An asparagine on a beta strand sits at the heart of this site on a ferric uptake regulator family protein from Priestia, among acidic residues and exposed loops. The binder was a nanobody, and every structure and every verdict on whether a change helped, hurt or preserved binding came from computation rather than measurement.

Target sequence: MTQEDYLFYLRKKNYTITSQRKILINYFYNNREKAVSAKKIISNLKKTNKKISFDTIYKNLNLFVNIQILECEKIDGEKHFNLGNPIFKG

Starting nanobody: QVQLQESGGGLVQAGGSLRLSCAASGNSLSDYLNGWYRQAPGKERELVASINRRGRTLYADSVKGRFTISRDNAKNTVYLQMNSLKPEDTAVYYCAAQYTPRPGQVLLPRSRINYWGQGTQVTVSS

Predicted starting complex, target first:
Amino acid sequence: MTQEDYLFYLRKKNYTITSQRKILINYFYNNREKAVSAKKIISNLKKTNKKISFDTIYKNLNLFVNIQILECEKIDGEKHFNLGNPIFKG
Amino acid sequence: QVQLQESGGGLVQAGGSLRLSCAASGNSLSDYLNGWYRQAPGKERELVASINRRGRTLYADSVKGRFTISRDNAKNTVYLQMNSLKPEDTAVYYCAAQYTPRPGQVLLPRSRINYWGQGTQVTVSS
Repeated sequence: MTQEDYLFYLRKKNYTITSQRKILINYFYNNREKAVSAKKIISNLKKTNKKISFDTIYKNLNLFVNIQILECEKIDGEKHFNLGNPIFKG
Repeated sequence: QVQLQESGGGLVQAGGSLRLSCAASGNSLSDYLNGWYRQAPGKERELVASINRRGRTLYADSVKGRFTISRDNAKNTVYLQMNSLKPEDTAVYYCAAQYTPRPGQVLLPRSRINYWGQGTQVTVSS
């Protein structure tokens, strides 16, 4: 799946492609071969987008796991995220 | 179909080393995302290390620098070399394999695992 496929999937699930959601999908696509902790995600995104809030990031991470855009697992008691493999319907 | 069989567990003194092996029968492990989970007494099973189809690895911070995951495709076997063992490493260790359509995936989510080994006990005494 390309970055555009993830954005298309988000719209197919009836969610708005907000700028914050686009930033997150771009971040995970560029880090698709890594598992990244919530703390590291927040740190990296705030470097490049100082207006995004913790609550917005956490809400969108949970949403993306629920609709399978992301996979999530605990490592040493802390949640880590990696790009997922959602079902694509054209 | 894949069947996973672990070996190499046992009792070891703190500071010692063990090498766990996970031999597979059936399909090649090189087609899967492979890894090791562990479950300490009274705790949930948690991801320790993974190796993806491209050979990229992921380690829990608590084991990074001490544990090494590797795969030998000719023997269809995944290894976990465990050095500088601590009492906190005491657990049942489980080999796991997951099919993923993305060869670059490194996170091995418990809910997505297709095949588990039976587990092997590692006990680290002080």

Numbering runs sequentially along each chain and follows no antibody scheme. The target's asparagine, Asn82, formed backbone hydrogen bonds with Val106 and Leu107 in the nanobody's CDR3 loop. Each variant was built on the template, the best design up to that point, and compared with it. Replacements always refer to the nanobody.

## R102H/L107I/P109L

In CDR3, Arg102 hydrogen-bonded to the backbone of target Arg32 and Leu83, Leu107 nestled among target Ala35, Glu71 to Glu73 and His80 to Asn82, and Pro109 rested on target Glu71. Replacing all three was strongly disfavored by the calculation. No reliable pose emerged, so the loss could not be traced to any one replacement.

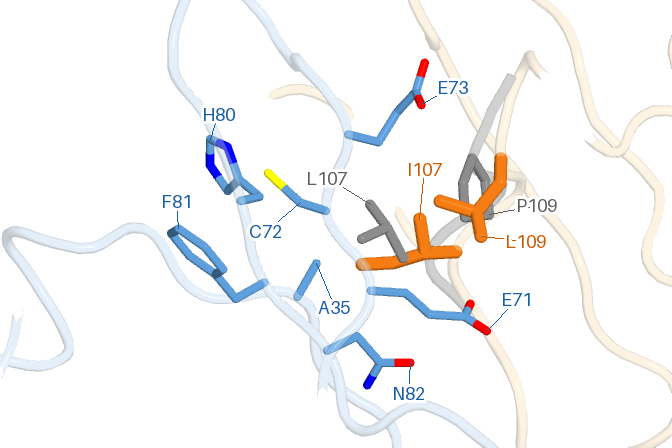
L107I and P109L near target Glu71, His80 and Asn82, with old side chains gray, new ones orange and target residues blue. Only one of the repeated predictions is pictured each time, with dashes for its possible hydrogen bonds; the text counts only contacts that most of the models share.

## R56K/R102V/R110F

Arg56 in CDR2 and Arg110 in CDR3 only grazed target Glu33 and Glu73, respectively, while Arg102 reached the target backbone. This variant was predicted to bind much worse. Lys56 and Phe110 stayed marginal, and Val102 leaned on target Asn85. Valine has no side-chain hydrogen bond donor, so losing arginine's backbone bonds probably contributed.

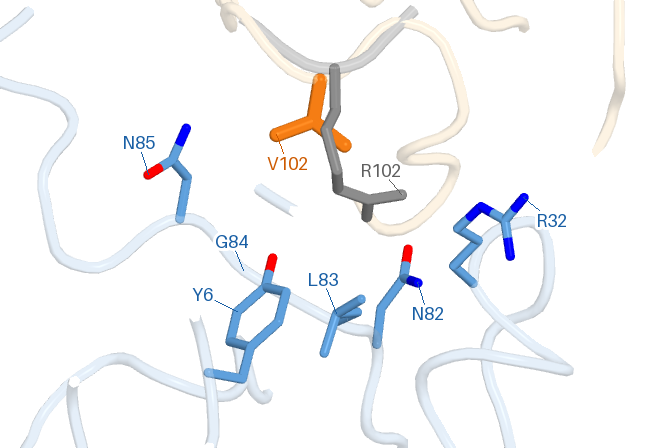
R102V near target Arg32, Leu83 and Asn85.

## R54L/P101V/R102N

Arg54 in CDR2 formed a salt bridge with target Glu33, Pro101 lay against target Asn85, and Arg102 bonded to the target backbone. With these replaced, predicted binding was about unchanged, and the template stayed.

Leu54 gave up the salt bridge, but Asn102 kept the bonds to the backbone of target Arg32 and Leu83. Val101 touched target Met1, and both it and Asn102 made backbone hydrogen bonds with target Asn85. An amide can donate hydrogen bonds, which may explain how asparagine stood in for arginine in this combination.

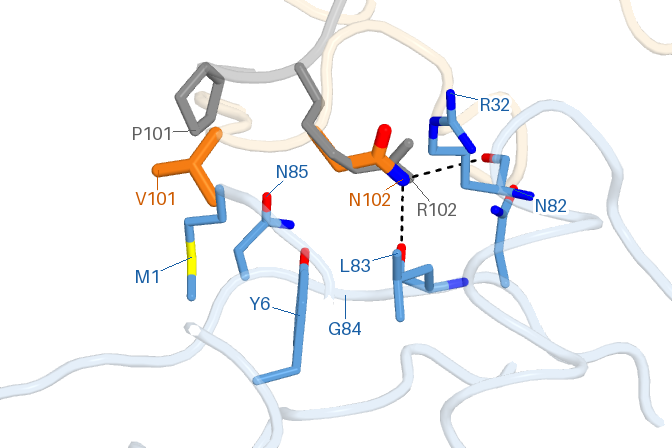
R102N and P101V near target Met1, Arg32, Leu83 and Asn85.

## R102N/Q105Y/R110M

Here the replacement of Arg102 was joined by those of Gln105, which hydrogen-bonded to target Asn85, and Arg110, at the fringe of target Glu73. The calculation heavily disfavored the result. It could not place the nanobody with confidence, leaving no contacts to explain why.

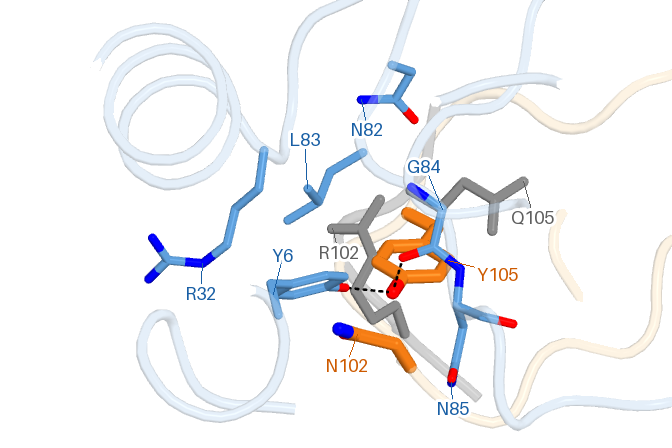
Q105Y and R102N near target Arg32, Asn82 and Asn85.

## G104Y/L107A/L108D

Gly104 brushed target Arg32 and Glu33, Leu108 brushed target Glu73, and Leu107 was embedded against the target's strands. Predicted binding fell sharply, and the pose was uncertain. Alanine would leave much of the leucine's space empty, and aspartate would bring negative charge near a glutamate, though neither effect was isolated.

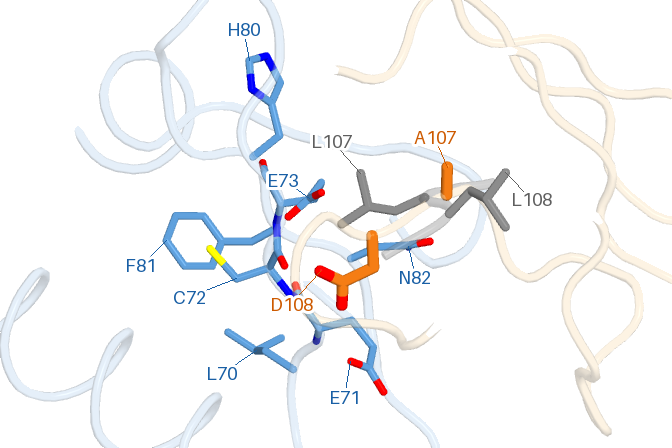
L107A and L108D, laid onto the template's pose, near target Glu71, Glu73 and Asn82.

## R56T/R102F/N114D

Arg56 was barely in reach of target Glu33, Arg102 held the target backbone, and Asn114 in CDR3 had no steady partner. The variant was predicted to bind far worse. Thr56 gained a hydrogen bond to Glu33, while Asp114 remained free. Phe102 lay against target Arg32 and Leu83 without bonding to them, suggesting that packing alone was a poor substitute. Neighboring CDR3 contacts with target Asn85 also disappeared.

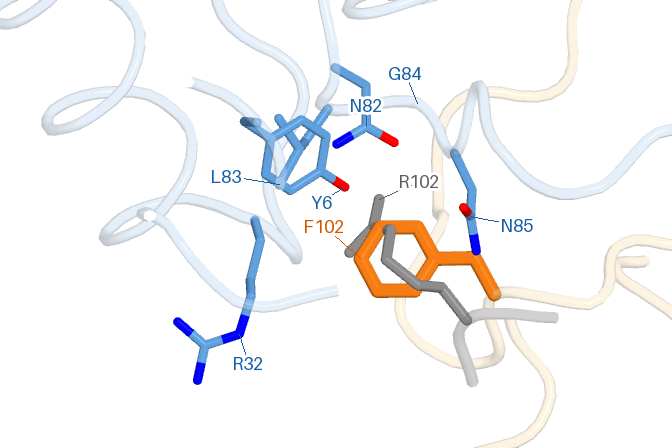
R102F near target Arg32, Leu83 and Asn85.

## G104L/V106W/R110N

Val106 rested on target Lys34 and made a backbone bond with target Asn82, whereas Gly104 and Arg110 hardly touched the target. This set was strongly disfavored by the calculation and gave no dependable pose. Two bulkier side chains may have crowded the loop.

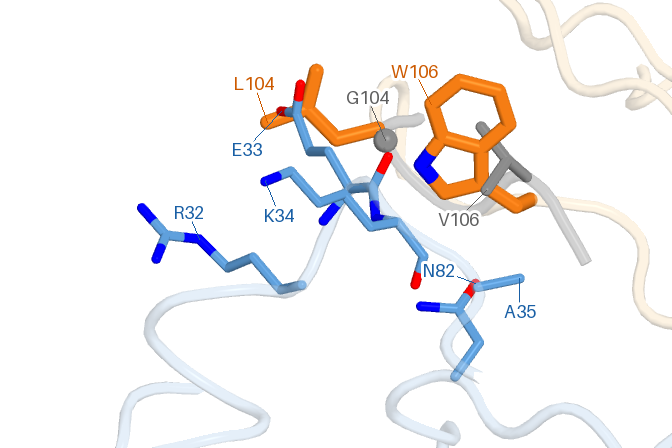
V106W and G104L, laid onto the template's pose, near target Glu33, Lys34 and Asn82.

## T100S

Thr100 in CDR3 hydrogen-bonded to target Asn85. Removing its methyl group gave a variant that was predicted to bind better, and it became the template.

Ser100 had no steady target contact, and Pro101 and Gln105 also let go of Asn85, so these contacts do not explain the gain. The smaller residue may have let the loop settle differently. In the new template, Arg56 and Arg110 formed salt bridges with target Glu33 and Glu73, respectively.

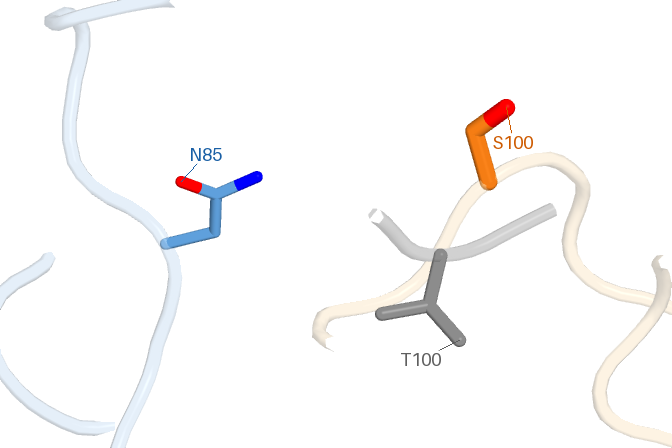
T100S beside target Asn85.

## G104S/V106L/R110T

Gly104 skirted target Arg32 and Glu33, Val106 lay on target Lys34, and Arg110 held target Glu73 through both charge and a backbone bond. Replacing them was predicted to weaken binding greatly. Ser104 and Leu106 made much the same contacts as before, but Thr110 kept only the backbone bond. The missing salt bridge may have mattered, as may the loss of Leu107's backbone bond to target Asn82.

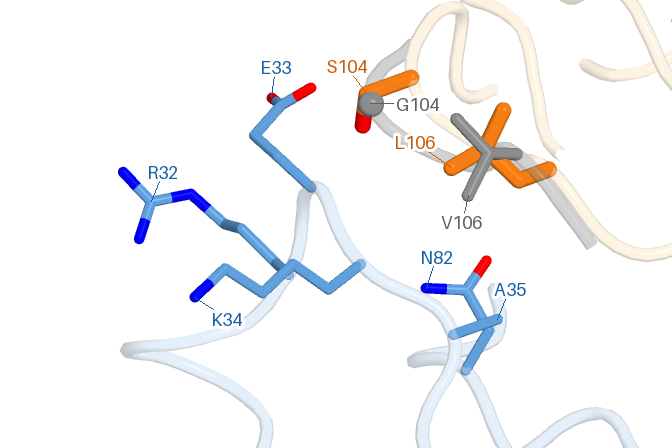
V106L and G104S near target Glu33, Lys34 and Asn82.

## R56V/G104F/R112L

Arg56 and CDR3's Arg112 formed salt bridges with target Glu33 and Glu71, respectively, and Gly104 made only glancing contact. The calculation disfavored this variant by a wide margin. Both salt bridges vanished. Phe104 spread across target Arg32, Glu33 and Leu83, while Arg102 lost its bonds to the target backbone. The ring may have displaced that arginine, trading polar contacts for less useful packing.

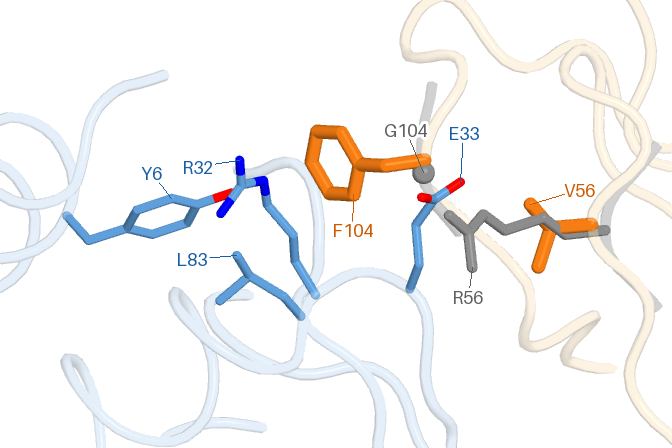
G104F and R56V near target Arg32, Glu33 and Leu83.

## Q105H

In this template Gln105 only skimmed target Arg32, Glu71, Asn82 and Leu83. With histidine in its place, the nanobody was predicted to bind much worse. Yet His105 hydrogen-bonded to Glu71 and Asn82 and lay against the latter, and framework Tyr37 gained a bond to target Glu73. These added contacts leave the loss unexplained.

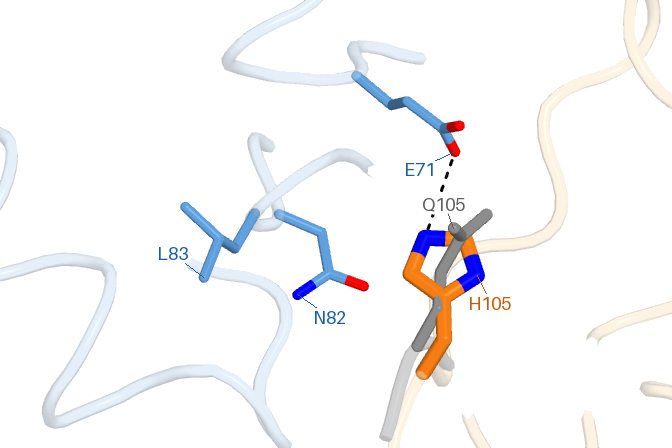
Q105H near target Glu71, Asn82 and Leu83.

## R102V

Arg102 bonded to the backbone of target Arg32 and Leu83 and also lay along target Gly84 and Asn85. On its own, valine here was strongly disfavored by the calculation. Val102 touched just Asn85, although Tyr99 and Pro101 picked up contacts with target Phe88. This single replacement supported the idea that position 102 needed to reach and bond to the target backbone.

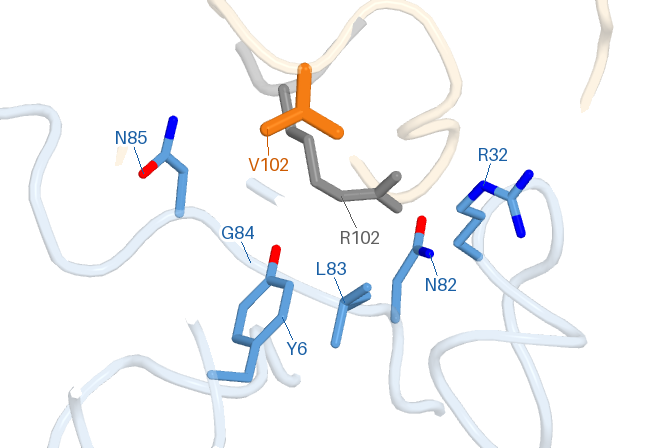
R102V near target Arg32, Leu83, Gly84 and Asn85.

## R56Q/V106T/L107H

Arg56 paired with target Glu33, while Val106 and Leu107 made the backbone bonds to target Asn82 and packed around it. Predicted binding dropped steeply, with no trustworthy pose. Making both hydrophobic residues polar while removing a salt bridge could have hurt in several ways.

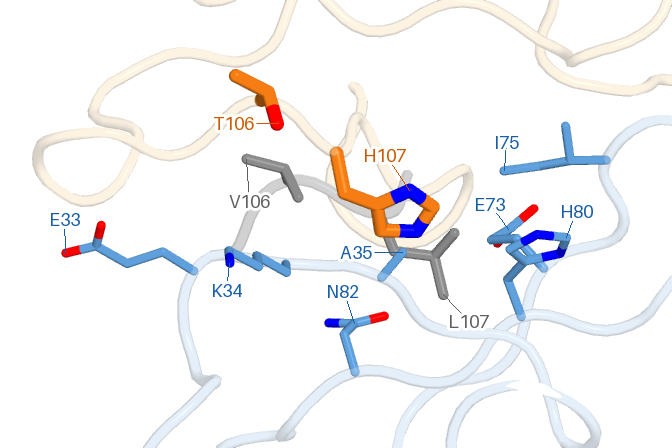
L107H and V106T near target Lys34, Ala35, His80 and Asn82.

## R102I/G104Y/L107E

This variant altered Arg102, bonded to the target backbone, Gly104, at the edge of target Arg32 and Glu33, and Leu107, tucked against the strands. It was predicted to bind far worse and could not be placed reliably. Isoleucine cannot supply arginine's hydrogen bonds, and glutamate would probably sit badly between target Glu71 and Glu73.

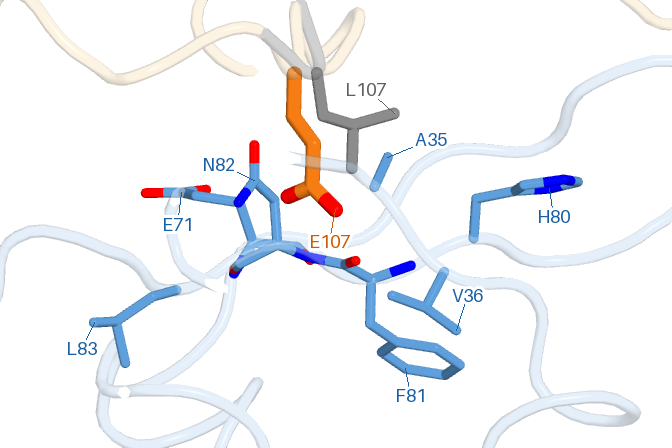
L107E, laid onto the template's pose, near target Ala35, Glu71, His80 and Asn82.

## R102Y

Tyrosine alone replaced Arg102, the partner of the backbone at target Arg32 and Leu83. The calculation strongly disfavored it. Tyr102 rested on Leu83 but made neither hydrogen bond. Its hydroxyl can act as a donor, but the rigid ring presumably could not position it as the flexible arginine positioned its tip.

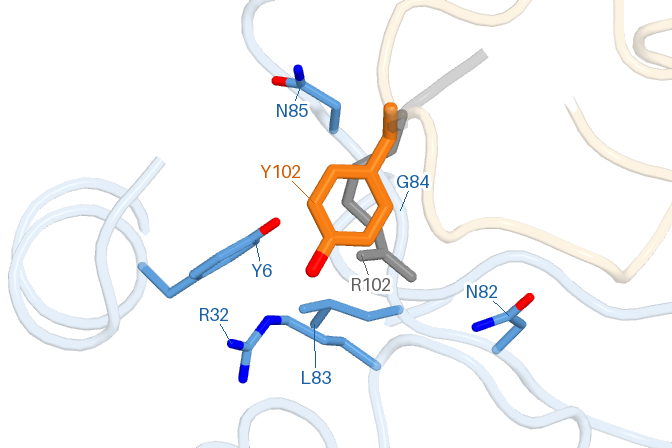
R102Y near target Arg32, Leu83 and Asn85.

## R54E/Q105H/P109V

Arg54 formed a salt bridge with target Glu33, Gln105 lightly touched the area around target Asn82, and Pro109 rested on target Glu71. The combination was favored by the calculation and became the template, with Ser100 retained.

Glu54 had no steady contact and Val109 only grazed the target. His105 packed against target Glu71 and Asn82, bonding to Asn82 and to the backbone of target Leu83. Tyr99 reached target Phe88, and Pro101 made a backbone bond with target Asn85. Because Q105H alone had been disfavored, its effect evidently depended on one or both companions. Removing the proline may have let the loop seat the histidine differently, but no variant tested that separately.

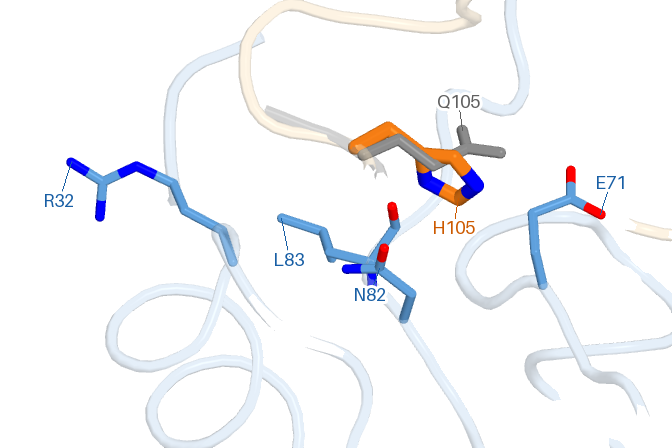
Q105H near target Arg32, Glu71, Asn82 and Leu83.

## P101A/R102A/L107V

Pro101 contacted target Asn85 and Phe88, Arg102 held target Arg32 and Leu83, and Leu107 filled its niche on the strands. Shrinking all three was predicted to make binding much worse. Ala101 kept only Phe88, Ala102 barely reached Asn85, and Val107 touched only target Ala35 and Asn82, without the backbone bond. The shorter side chains probably left the interface underfilled.

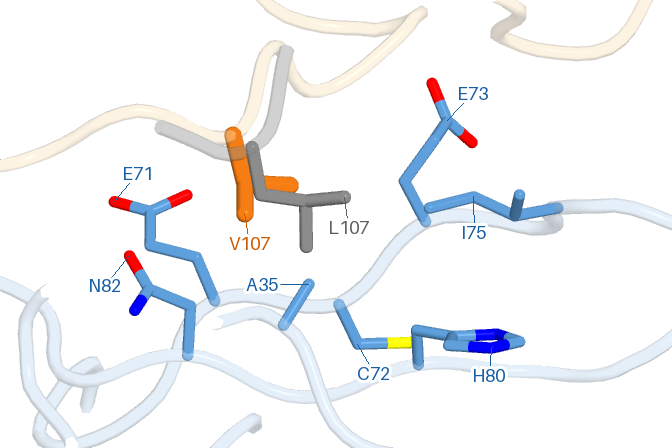
L107V near target Ala35, Glu73, His80 and Asn82.

## R102N

Arg102, still bonded to the backbone of target Arg32 and Leu83, was replaced by asparagine alone. This variant was heavily disfavored by the calculation. Asn102 lost both bonds and turned to target Asn85. Its earlier tolerance alongside R54L/P101V, on the starting template, had come with those bonds intact, suggesting that the shorter side chain could reach them only in a suitable loop setting.

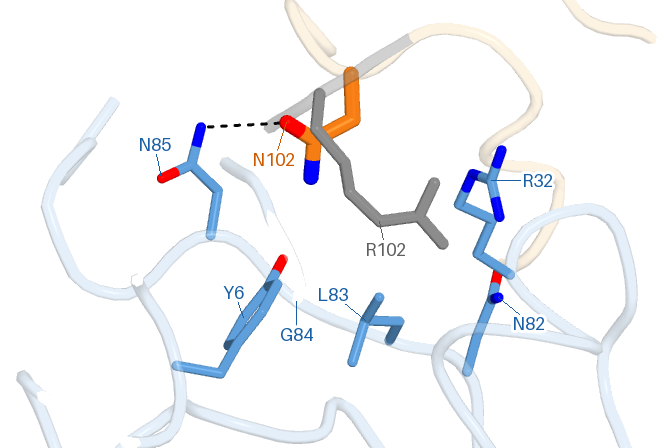
R102N near target Arg32, Leu83 and Asn85.

## The design and its site

The best design carried R54E/T100S/Q105H/P109V. It was predicted to bind far better than the starting nanobody, with a confidently modelled interface.

Final sequence: QVQLQESGGGLVQAGGSLRLSCAASGNSLSDYLNGWYRQAPGKERELVASINREGRTLYADSVKGRFTISRDNAKNTVYLQMNSLKPEDTAVYYCAAQYSPRPGHVLLVRSRINYWGQGTQVTVSS

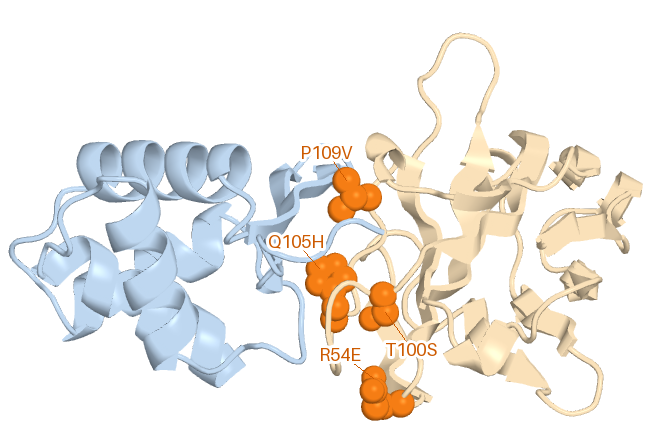
The final complex, with the target pale blue, the nanobody pale orange and side chains that differ from the start as orange spheres.

The predictions favor a CDR3 that bonds to the target's backbone. The clearest preference is arginine at nanobody position 102, a long, flexible donor that reaches target Arg32 and Leu83. Valine, tyrosine and asparagine were each strongly disfavored there as single replacements. Val106 and Leu107 supply backbone bonds to target Asn82 and hydrophobic packing around it. Every variant altering either fared much worse, although neither was changed alone.

Around that core, the modelled interface pairs Arg56 with target Glu33 and Arg112 with target Glu71, while Arg110 makes a backbone bond with target Glu73. The salt bridge from position 54 appears dispensable. Tyr99 and Pro101 cover target Phe88, Leu47 and Leu58 meet target Ile75, and Asp61 and Ser62 bond to target Asp76.

The calculation prefers serine to threonine at position 100, and favored histidine at 105 only together with R54E/P109V. It argues against hydrophobic or aromatic residues at 102 and, less conclusively, against enlarging Gly104, making position 107 smaller or polar, or removing the arginines that face the target's glutamates at 56, 110 and 112.